# Shaping a minibinder against QueH

The surface we are covering belongs to QueH, an epoxyqueuosine reductase from Eubacteriales. It consists of exposed strand residues flanked by helices and loops, with charged side chains beside hydrophobic ones. Our binder is a 65-residue helical miniprotein. All structures and binding changes here are computed from modelled interfaces, not measured.

Target sequence: MKEKCDTYVRFCTNELQPNRSTAYLNVKLADRKPSILLHACCGPCSTTCVERLAFDYNVTVFYYNPNIMDQEEYLLRKDNLIKFLDAFNNEYRDMTHVNYIEGDYKVEDFIKVTKSLCDEPEGGKRCDVCFELRLAETGRKANELGMDYFATAMAVSPHKDYASILKIGQSIGDAKNVKFLDMDFKKKNGFGRSVELSKKYGLYRQKFCGCEYARAMMKNHE

Starting binder: NLTPEEEFLQEAKALKAEGKGKNPNMLNALYDMESGLSAEQREAKLKLYYEQYKYAKKRKEEAEQ

This is the structural model for those sequences.
């Protein structure tokens, strides 16, 4: 139950103060940080992106990963992302705040688009489709929420070049009527910074992308 | 009869008028009132900020136990 606010109650009983509505109208558009929906696959990759964005953007992290079919792994990565965000928000509580939302956990979304691609190599067509699935949903959600931008922490990974990420993101943004942020998170050793920040915040670092095809490949190379 | 989201927005306005409105989700809700969003987008974004405000309070209360 929402706690009854003394200020709220007394404000209501002290109606018609001459400047109360005009003080509200002193909120200037120029003080507004642009909003961004940042897709996150895991805690570690989001650390660099959040650090670079949180002081100039109103950041909401979007955890949407239907490719992680093992529910225990899905929850482990989610919990580590939240662990990071809680620690970051506490450390920088006087400067910024990063919000968190979770997308629908619908493994069938991943299966539907990848079932004909089971024999593709890691990093090939299946992984491209997986990337596009997650980024398209991020764009859709960003438009639904009226965000100014969307982006993805997957962009920190060395496995997909920035030019390809930008092209796909801009194509989705045009289709969904929302801007993809043109910011190359790989620059200035973005991946290496994610390793450092993961150590600082005590985060789980996964050994595979999270889908069962990647897990099978990892087992075959032990 | 106001929805919980509308009450949240009115509280944000009142606190800002008193020079007390520093909660980031309340500020963001106020900033977006003057945006070019559709009615549906504005409602969705207000709900987002309200839910995040509640989530942050819950996290803080749990940390105090």
């Amino acid at each position: 139950m929402k706690e009854k606010c003394d200020t709220y109650v007394r404000f209501c009983t002290n109606e018609l103060q001459p400047n109360r509505s005009t003080a509200y109208l002193n909120v200037k558009l120029a003080d507004r940080k642009p909003s961004i929906l940042l897709h996150a696959c895991c805690g570690p990759c989001s650390t660099t992106c959040v650090e670079r964005l949180a002081f100039d953007y109103n950041v909401t992290v979007f955890y949407y990963n239907p490719n992680i079919m093992d529910q225990e792994e899905y929850l482990l990565r989610k919990d580590n992302l939240i662990k990071f965000l809680d620690a970051f928000n506490n450390e920088y509580r006087d400067m910024t705040h990063v919000n968190y939302i979770e997308g629908d956990y619908k493994v069938e979304d991943f299966i539907k688009v990848t079932k004909s691609l089971c024999d593709e190599p890691e990093g090939g067509k299946r992984c491209d489709v997986c990337f596009e699935l997650r980024l398209a949903e991020t764009g859709r959600k960003a438009n639904e929420l009226g965000m100014d931008y969307f982006a993805t922490a997957m962009a920190v990974s060395p496995h997909k070049d920035y030019a390809s990420i930008l092209k796909i993101g801009q194509s989705i943004g045009d289709a969904k009527n929302v801007k993809f942020l043109d910011m190359d998170f790989k620059k200035k050793n973005g991946f290496g910074r994610s390793v450092e920040l993961s150590k600082k915040y005590g985060l789980y670092r996964q050994k595979f992308c999270g889908c069962e095809y990647a897990r099978a490949m990892m087992k075959n190379h032990e | 009869n106001l929805t919980p989201e509308e009450e949240f927005l009115q509280e944000a306005k009142a606190l800002k008028a008193e020079g007390k409105g520093k909660n980031p989700n309340m500020l963001n809700a106020l900033y977006d009132m003057e945006s070019g969003l559709s009615a549906e987008q504005r409602e969705a974004k207000l709900k987002l900020y309200y839910e995040q405000y509640k989530y942050a309070k819950k996290r803080k209360e749990e940390a105090e136990q």

At the outset, the binder's second helix lies against the target's D31, R32, N58, H97 and N99, while its third runs from target G146 past Y100 to D86. Each candidate is built on the current lead and compared with it. Replacements are always in the binder, and target residues are identified as such.

## The two flanks and the middle

We begin with K16→I and P24→K. The lysine has no steady contact, and the proline rests on target H97. The pair is expected to enhance affinity and becomes the current lead. I16 still has no steady partner, but K24 lies along target M95 and T96, and a shifted pose brings binder L48 onto target N99 and I101. Lysine's reach may help, though the two replacements are not tested separately.

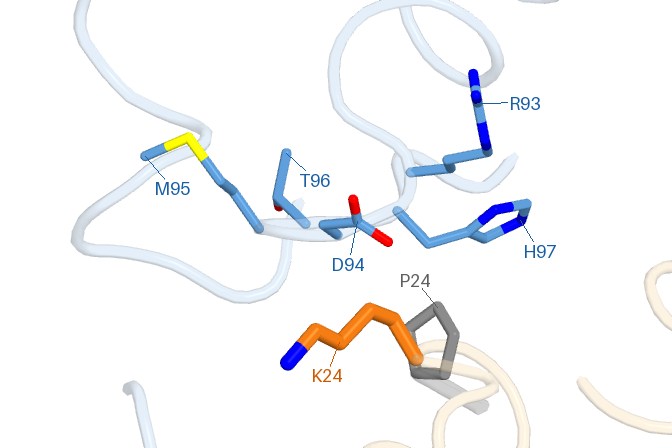
P24→K beside target R93 through H97, with the old side chain gray, the new one orange and target residues blue. Each close-up shows one of several predicted models, with close polar atoms joined by dashes; the discussion ignores those that don't recur across predictions.

Y55→K removes a tyrosine that both packs against and hydrogen-bonds to target D86. A large reduction in affinity is expected. Although its charge could complement the aspartate, lysine only grazes target Y100, suggesting that the ring's shape and hydroxyl placement matter more than charge.

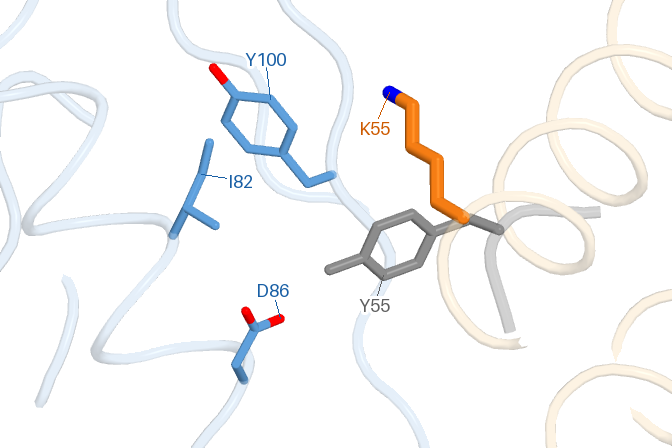
Y55→K with target I82, D86 and Y100.

Next come E18→G, E34→V, A44→K and R59→Q. E18 has no steady partner, E34 hydrogen-bonds to target Y24, A44 brushes target E144 and L145, and R59 forms a salt bridge with target D86. The set is predicted to be very harmful. No reliable pose emerges; losing either polar contact could contribute.

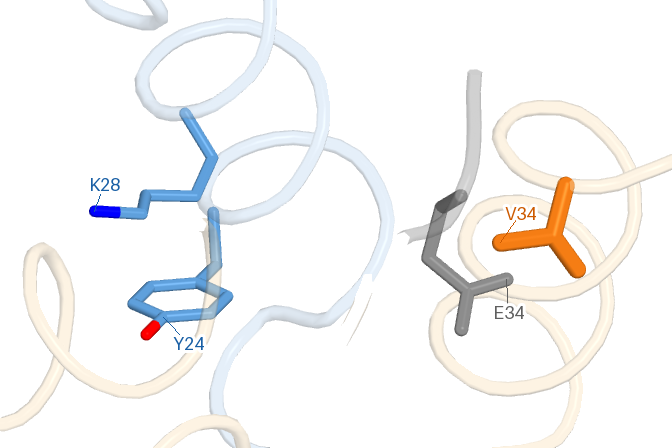
E34→V with target Y24 and K28.

Now consider S35→N, K45→F, L48→F and Y49→M. Binder S35 grazes target R32, and K45 hydrogen-bonds to the target's own S35 and packs on its M147. L48 covers target N99, I101 and L145, while Y49 hydrogen-bonds to target N58. Affinity is expected to fall sharply. The binder cannot be placed with confidence, perhaps because two hydrogen-bonding side chains disappear together.

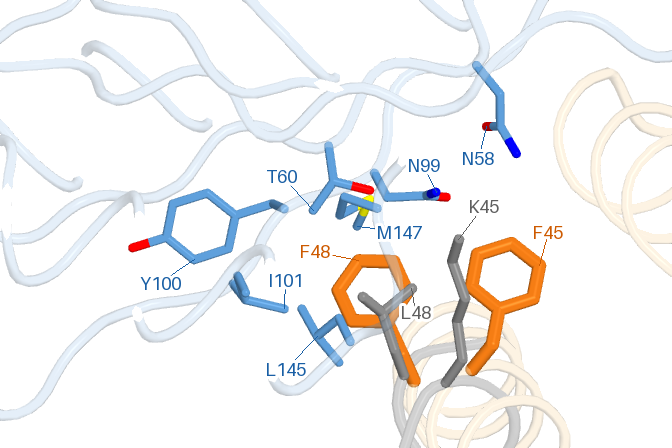
L48→F and K45→F laid onto the earlier pose, near target N58, T60, N99, I101 and M147.

K22→A and E34→M alter a loop lysine with no steady contact and the glutamate bonded to target Y24. This is predicted to be highly harmful, leaving the pose uncertain. Suspicion falls on E34, since methionine cannot reproduce a carboxylate's bonding, but K22 changes too.

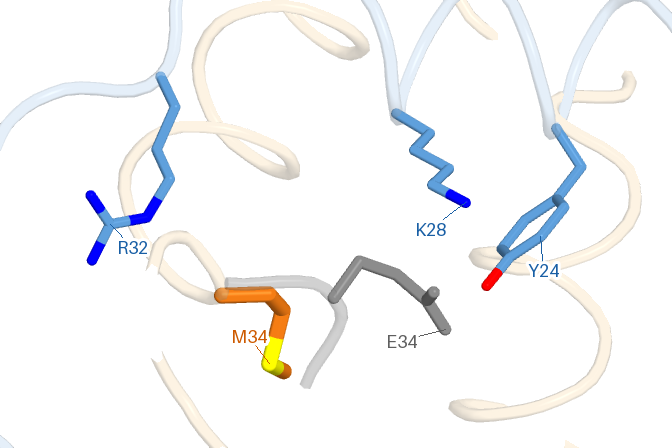
E34→M laid onto the earlier pose, with target Y24, K28 and R32.

Another candidate installs four aromatics: E18→W, A44→W, L48→Y and Q52→F. E18 has no regular partner, A44 skims target E144 and L145, L48 covers target N99, I101 and L145, and Q52 touches target N99 and bonds to the Y100 backbone. We expect greatly reduced affinity. There is no dependable pose, and crowding or the lost backbone bond could be responsible.

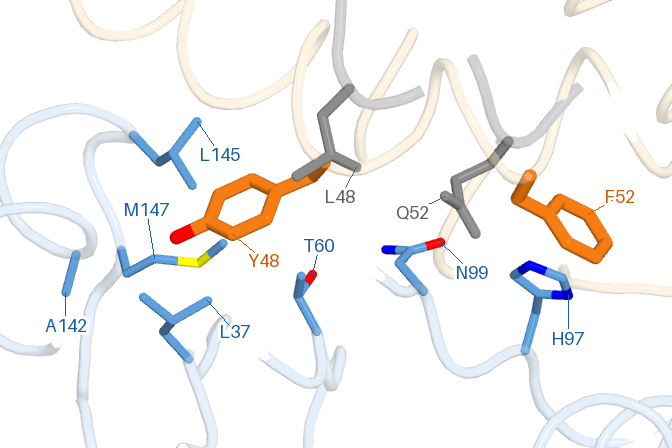
L48→Y and Q52→F laid onto the earlier pose, near target T60, H97, N99, L145 and M147.

Then we have K13→L, D32→M, S35→F and L48→E. K13 and S35 lightly touch target Y24 and R32, respectively. D32 pairs with target R32 and hydrogen-bonds to its N58, and L48 sits against target I101 and L145. The combination is predicted to be severely harmful. No convincing complex forms, plausibly because it removes a salt bridge and puts charge against hydrophobic side chains.

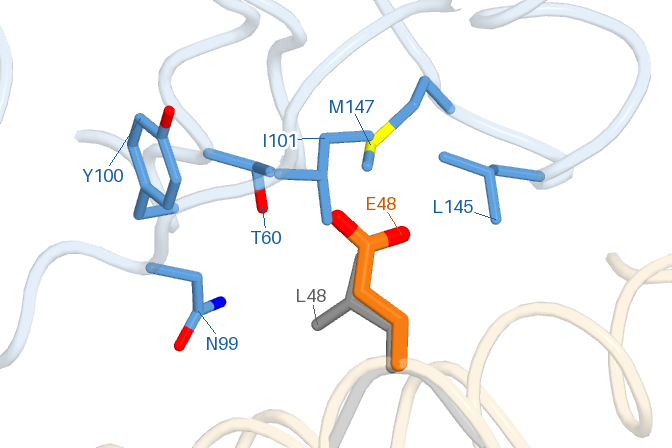
L48→E laid onto the earlier pose, with target T60, N99, Y100, I101, L145 and M147.

## Around the target's R32, F11 and H97

S35→D, on its own, replaces the binder serine that grazes target R32. It is expected to reduce affinity substantially. The aspartate does form a salt bridge with R32, but it also approaches target D148, and the pose shifts, pulling binder L48 off target N99 and I101. Repulsion from the neighboring acid probably outweighs the new pairing.

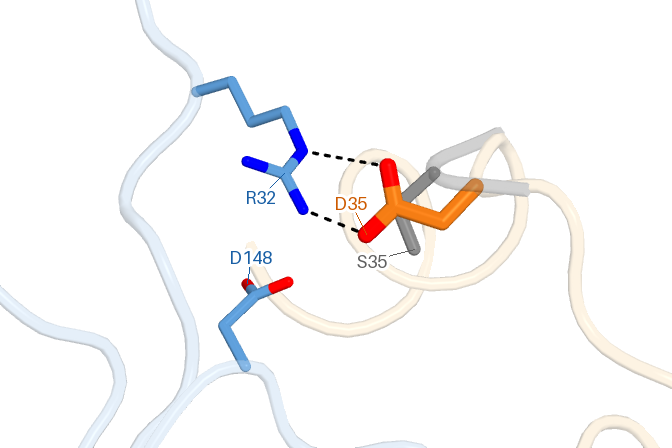
S35→D with target R32 and D148.

Take K13→L, N25→F, L48→F and Y55→R together. K13 brushes target Y24, N25 brushes target H97 and N99, L48 covers target N99, I101 and L145, and Y55 holds target D86. The prediction is strongly harmful. In a shifted pose, L13 and other first-helix residues reach target F11, F25 meets target H97, and F48 adds target T60. However, R55 merely skims target Y100, and hydrogen bonds to target N58 and S35 vanish. The added packing apparently cannot repay those losses.

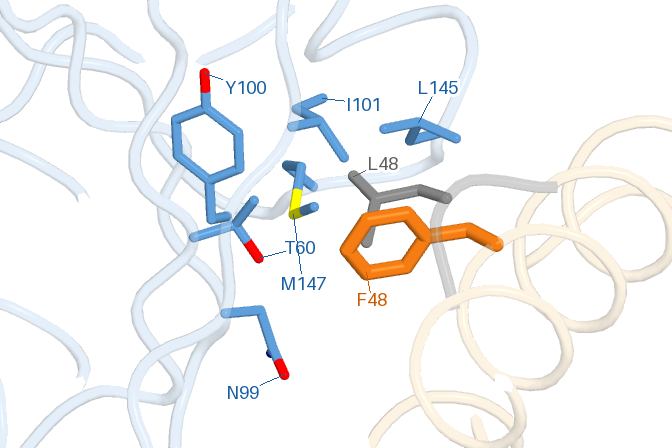
L48→F with target T60, N99, Y100, I101, L145 and M147.

N25→I alone changes the asparagine in faint contact with target H97 and N99. This is predicted to be helpful, and it joins the current lead. Isoleucine packs against H97, and binder K45 regains a hydrogen bond to the target's G146 backbone that the earlier lead had lost. A hydrophobic side chain likely suits the histidine ring better than a loosely engaged amide.

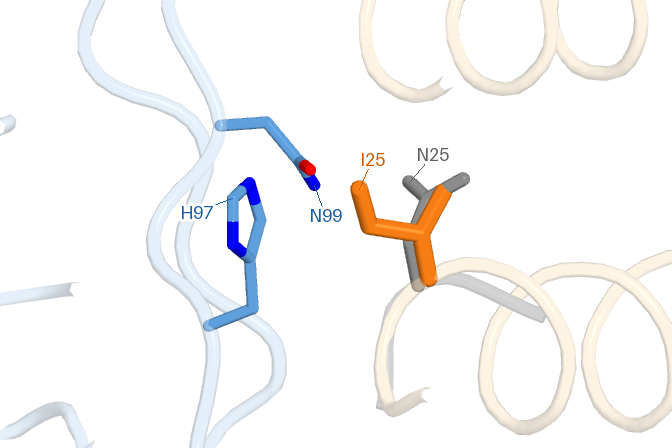
N25→I with target H97 and N99.

## Along the second and third helices

We turn to Y31→W, K45→W, Y55→N and R59→N. Y31 lies on target V27, D31 and R32; K45 bonds to target S35 and G146; Y55 and R59 both hold target D86. Affinity is expected to drop steeply. The model finds no trustworthy pose, possibly because polar anchors go at both ends of the third helix.

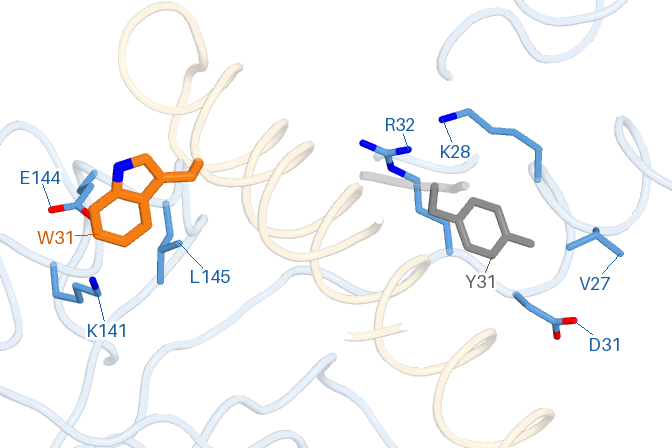
Y31→W laid onto the earlier pose, near target V27, K28, D31 and R32.

L48→M exchanges the leucine on target N99, I101 and L145. It is predicted to be harmless but no improvement, so the current lead stays. Methionine keeps target I101 and reaches target T60 and M147, apparently trading one set of packing contacts for an equivalent one.

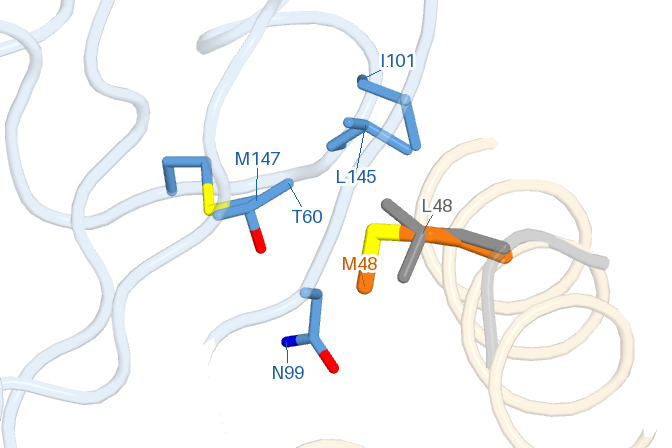
L48→M with target T60, N99, I101, L145 and M147.

Next are E18→Q, G19→S, K24→F and Y31→R. The first two positions lack steady contacts, K24 lies on target M95 and T96, and Y31 covers target V27, D31 and R32. This candidate is expected to reduce affinity. The pose shifts, yet F24 and R31 keep those partners, with F24 adding target D94. The contacts offer no clear explanation.

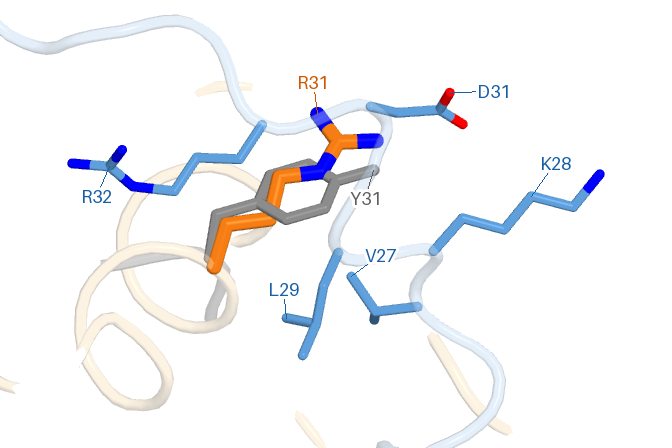
Y31→R with the old binder laid onto the new pose, near target V27, K28, L29, D31 and R32.

S35→A with L48→M changes the serine skimming target R32 and the leucine over target N99, I101 and L145. The pair is predicted to be harmless, with affinity about unchanged, and is not adopted. Alanine still just brushes R32, while methionine touches target T60, I101, L145 and M147. The serine's hydroxyl seems dispensable.

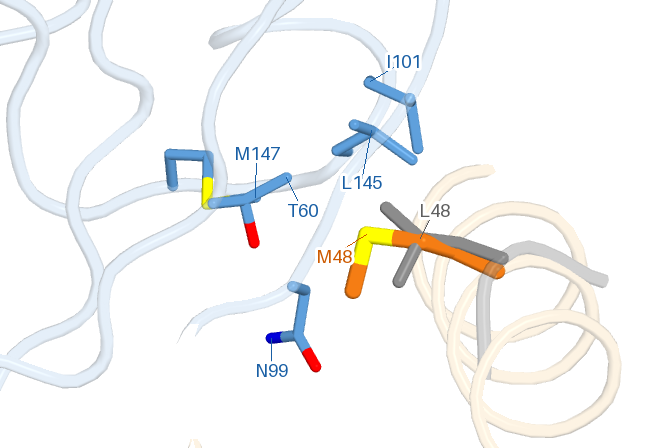
L48→M with target T60, N99, I101, L145 and M147.

K45→L replaces only the lysine that bonds to target S35 and the G146 backbone while packing on target M147. The replacement is predicted to be very harmful, and no credible pose remains. Leucine can pack but its side chain cannot donate hydrogen bonds, so lysine's amino group is probably essential here.

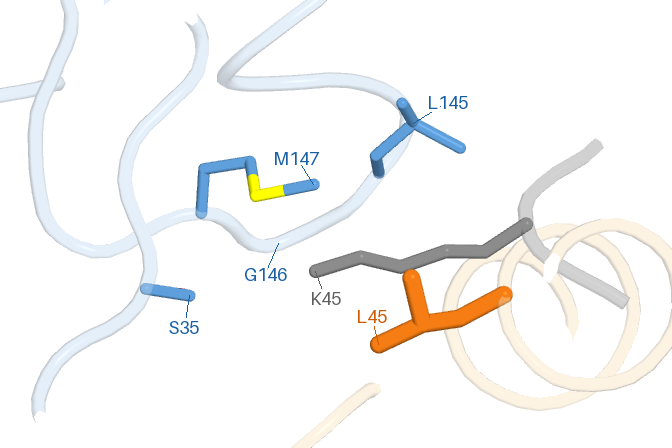
K45→L with target S35, L145, G146 and M147.

E34→V by itself removes a glutamate that, in the current lead, rests against target F11. A major loss of affinity is expected, with the binder's placement unresolved. That contact alone hardly explains the result. Valine is shorter and a poorer helix former, but the earlier methionine candidate suggests that the carboxylate itself may matter.

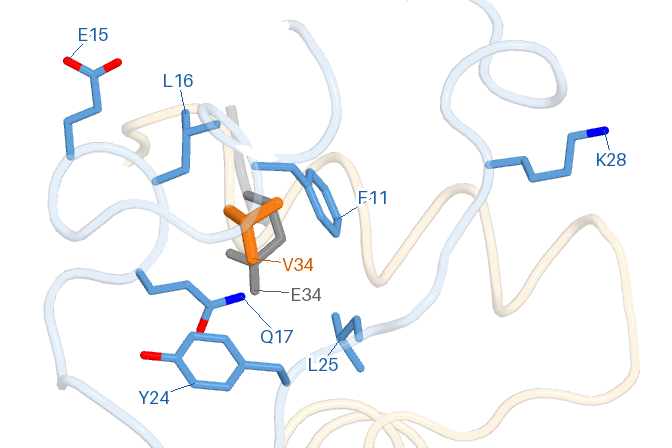
E34→V near target F11, Y24 and K28.

Now we combine L30→V, S35→A, L48→M and Q52→N. L30 has no steady contact, S35 grazes target R32, L48 covers target N99, I101 and L145, and Q52 packs on target N99 and Y100 while bonding to the latter's backbone. The set is expected to enhance affinity and becomes the current lead. V30 meets target K28, A35 settles against target R32, M48 covers target T60, N99 and I101, and N52 preserves the backbone bond. Binder K24 also gains a hydrogen bond to the target's D94 backbone. Since A35 and M48 were neutral together, V30 or N52 may supply the gain, although neither is isolated.

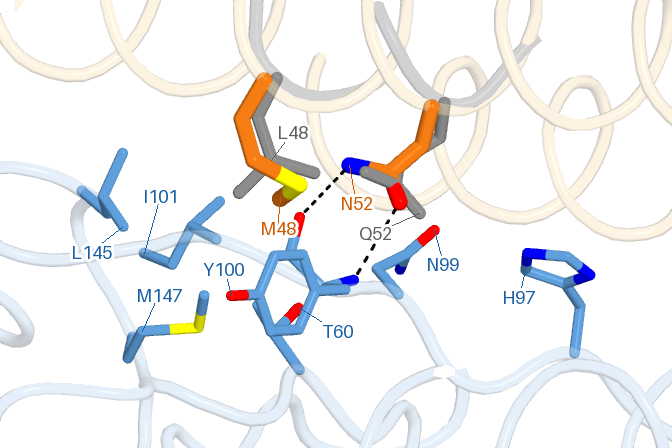
L48→M and Q52→N with target T60, H97, N99, Y100, I101, L145 and M147.

## What this surface asks for

That last candidate is the best overall, carrying K16→I, P24→K, N25→I, L30→V, S35→A, L48→M and Q52→N. Its interface is modelled with confidence, and its predicted affinity is far higher than the starting binder's.

Final binder: NLTPEEEFLQEAKALIAEGKGKNKIMLNAVYDMEAGLSAEQREAKLKMYYENYKYAKKRKEEAEQ

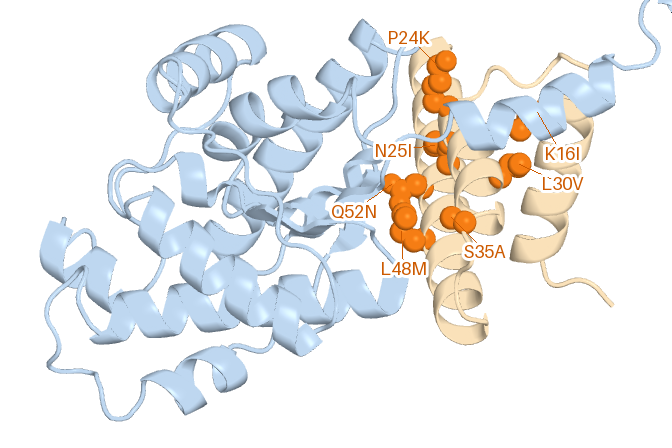
The final complex, with the target pale blue, the binder pale orange and side chains that differ from the start as orange spheres.

The predictions favor keeping the binder's polar anchors: K45 for target S35 and G146, Y55 for target D86, and glutamate at 34, which ends up against target K28. Single replacements support all three. With less direct evidence, they favor R59 for target D86, D32 for target R32, and N28, D32 and Y49 around target N58.

Around those anchors, the modelled interface suits isoleucine at binder position 25 against target H97, lysine at 24 along the target's D94–T96 loop, and tyrosine at 31 over target D31 and R32. Position 48 accepts leucine or methionine over target I101, 52 suits an amide that reaches the target's Y100 backbone, and 35 is best kept small and uncharged. The predictions argue against an acid near target D148, against trading polar anchors for hydrophobic side chains, and against adding several bulky rings at once.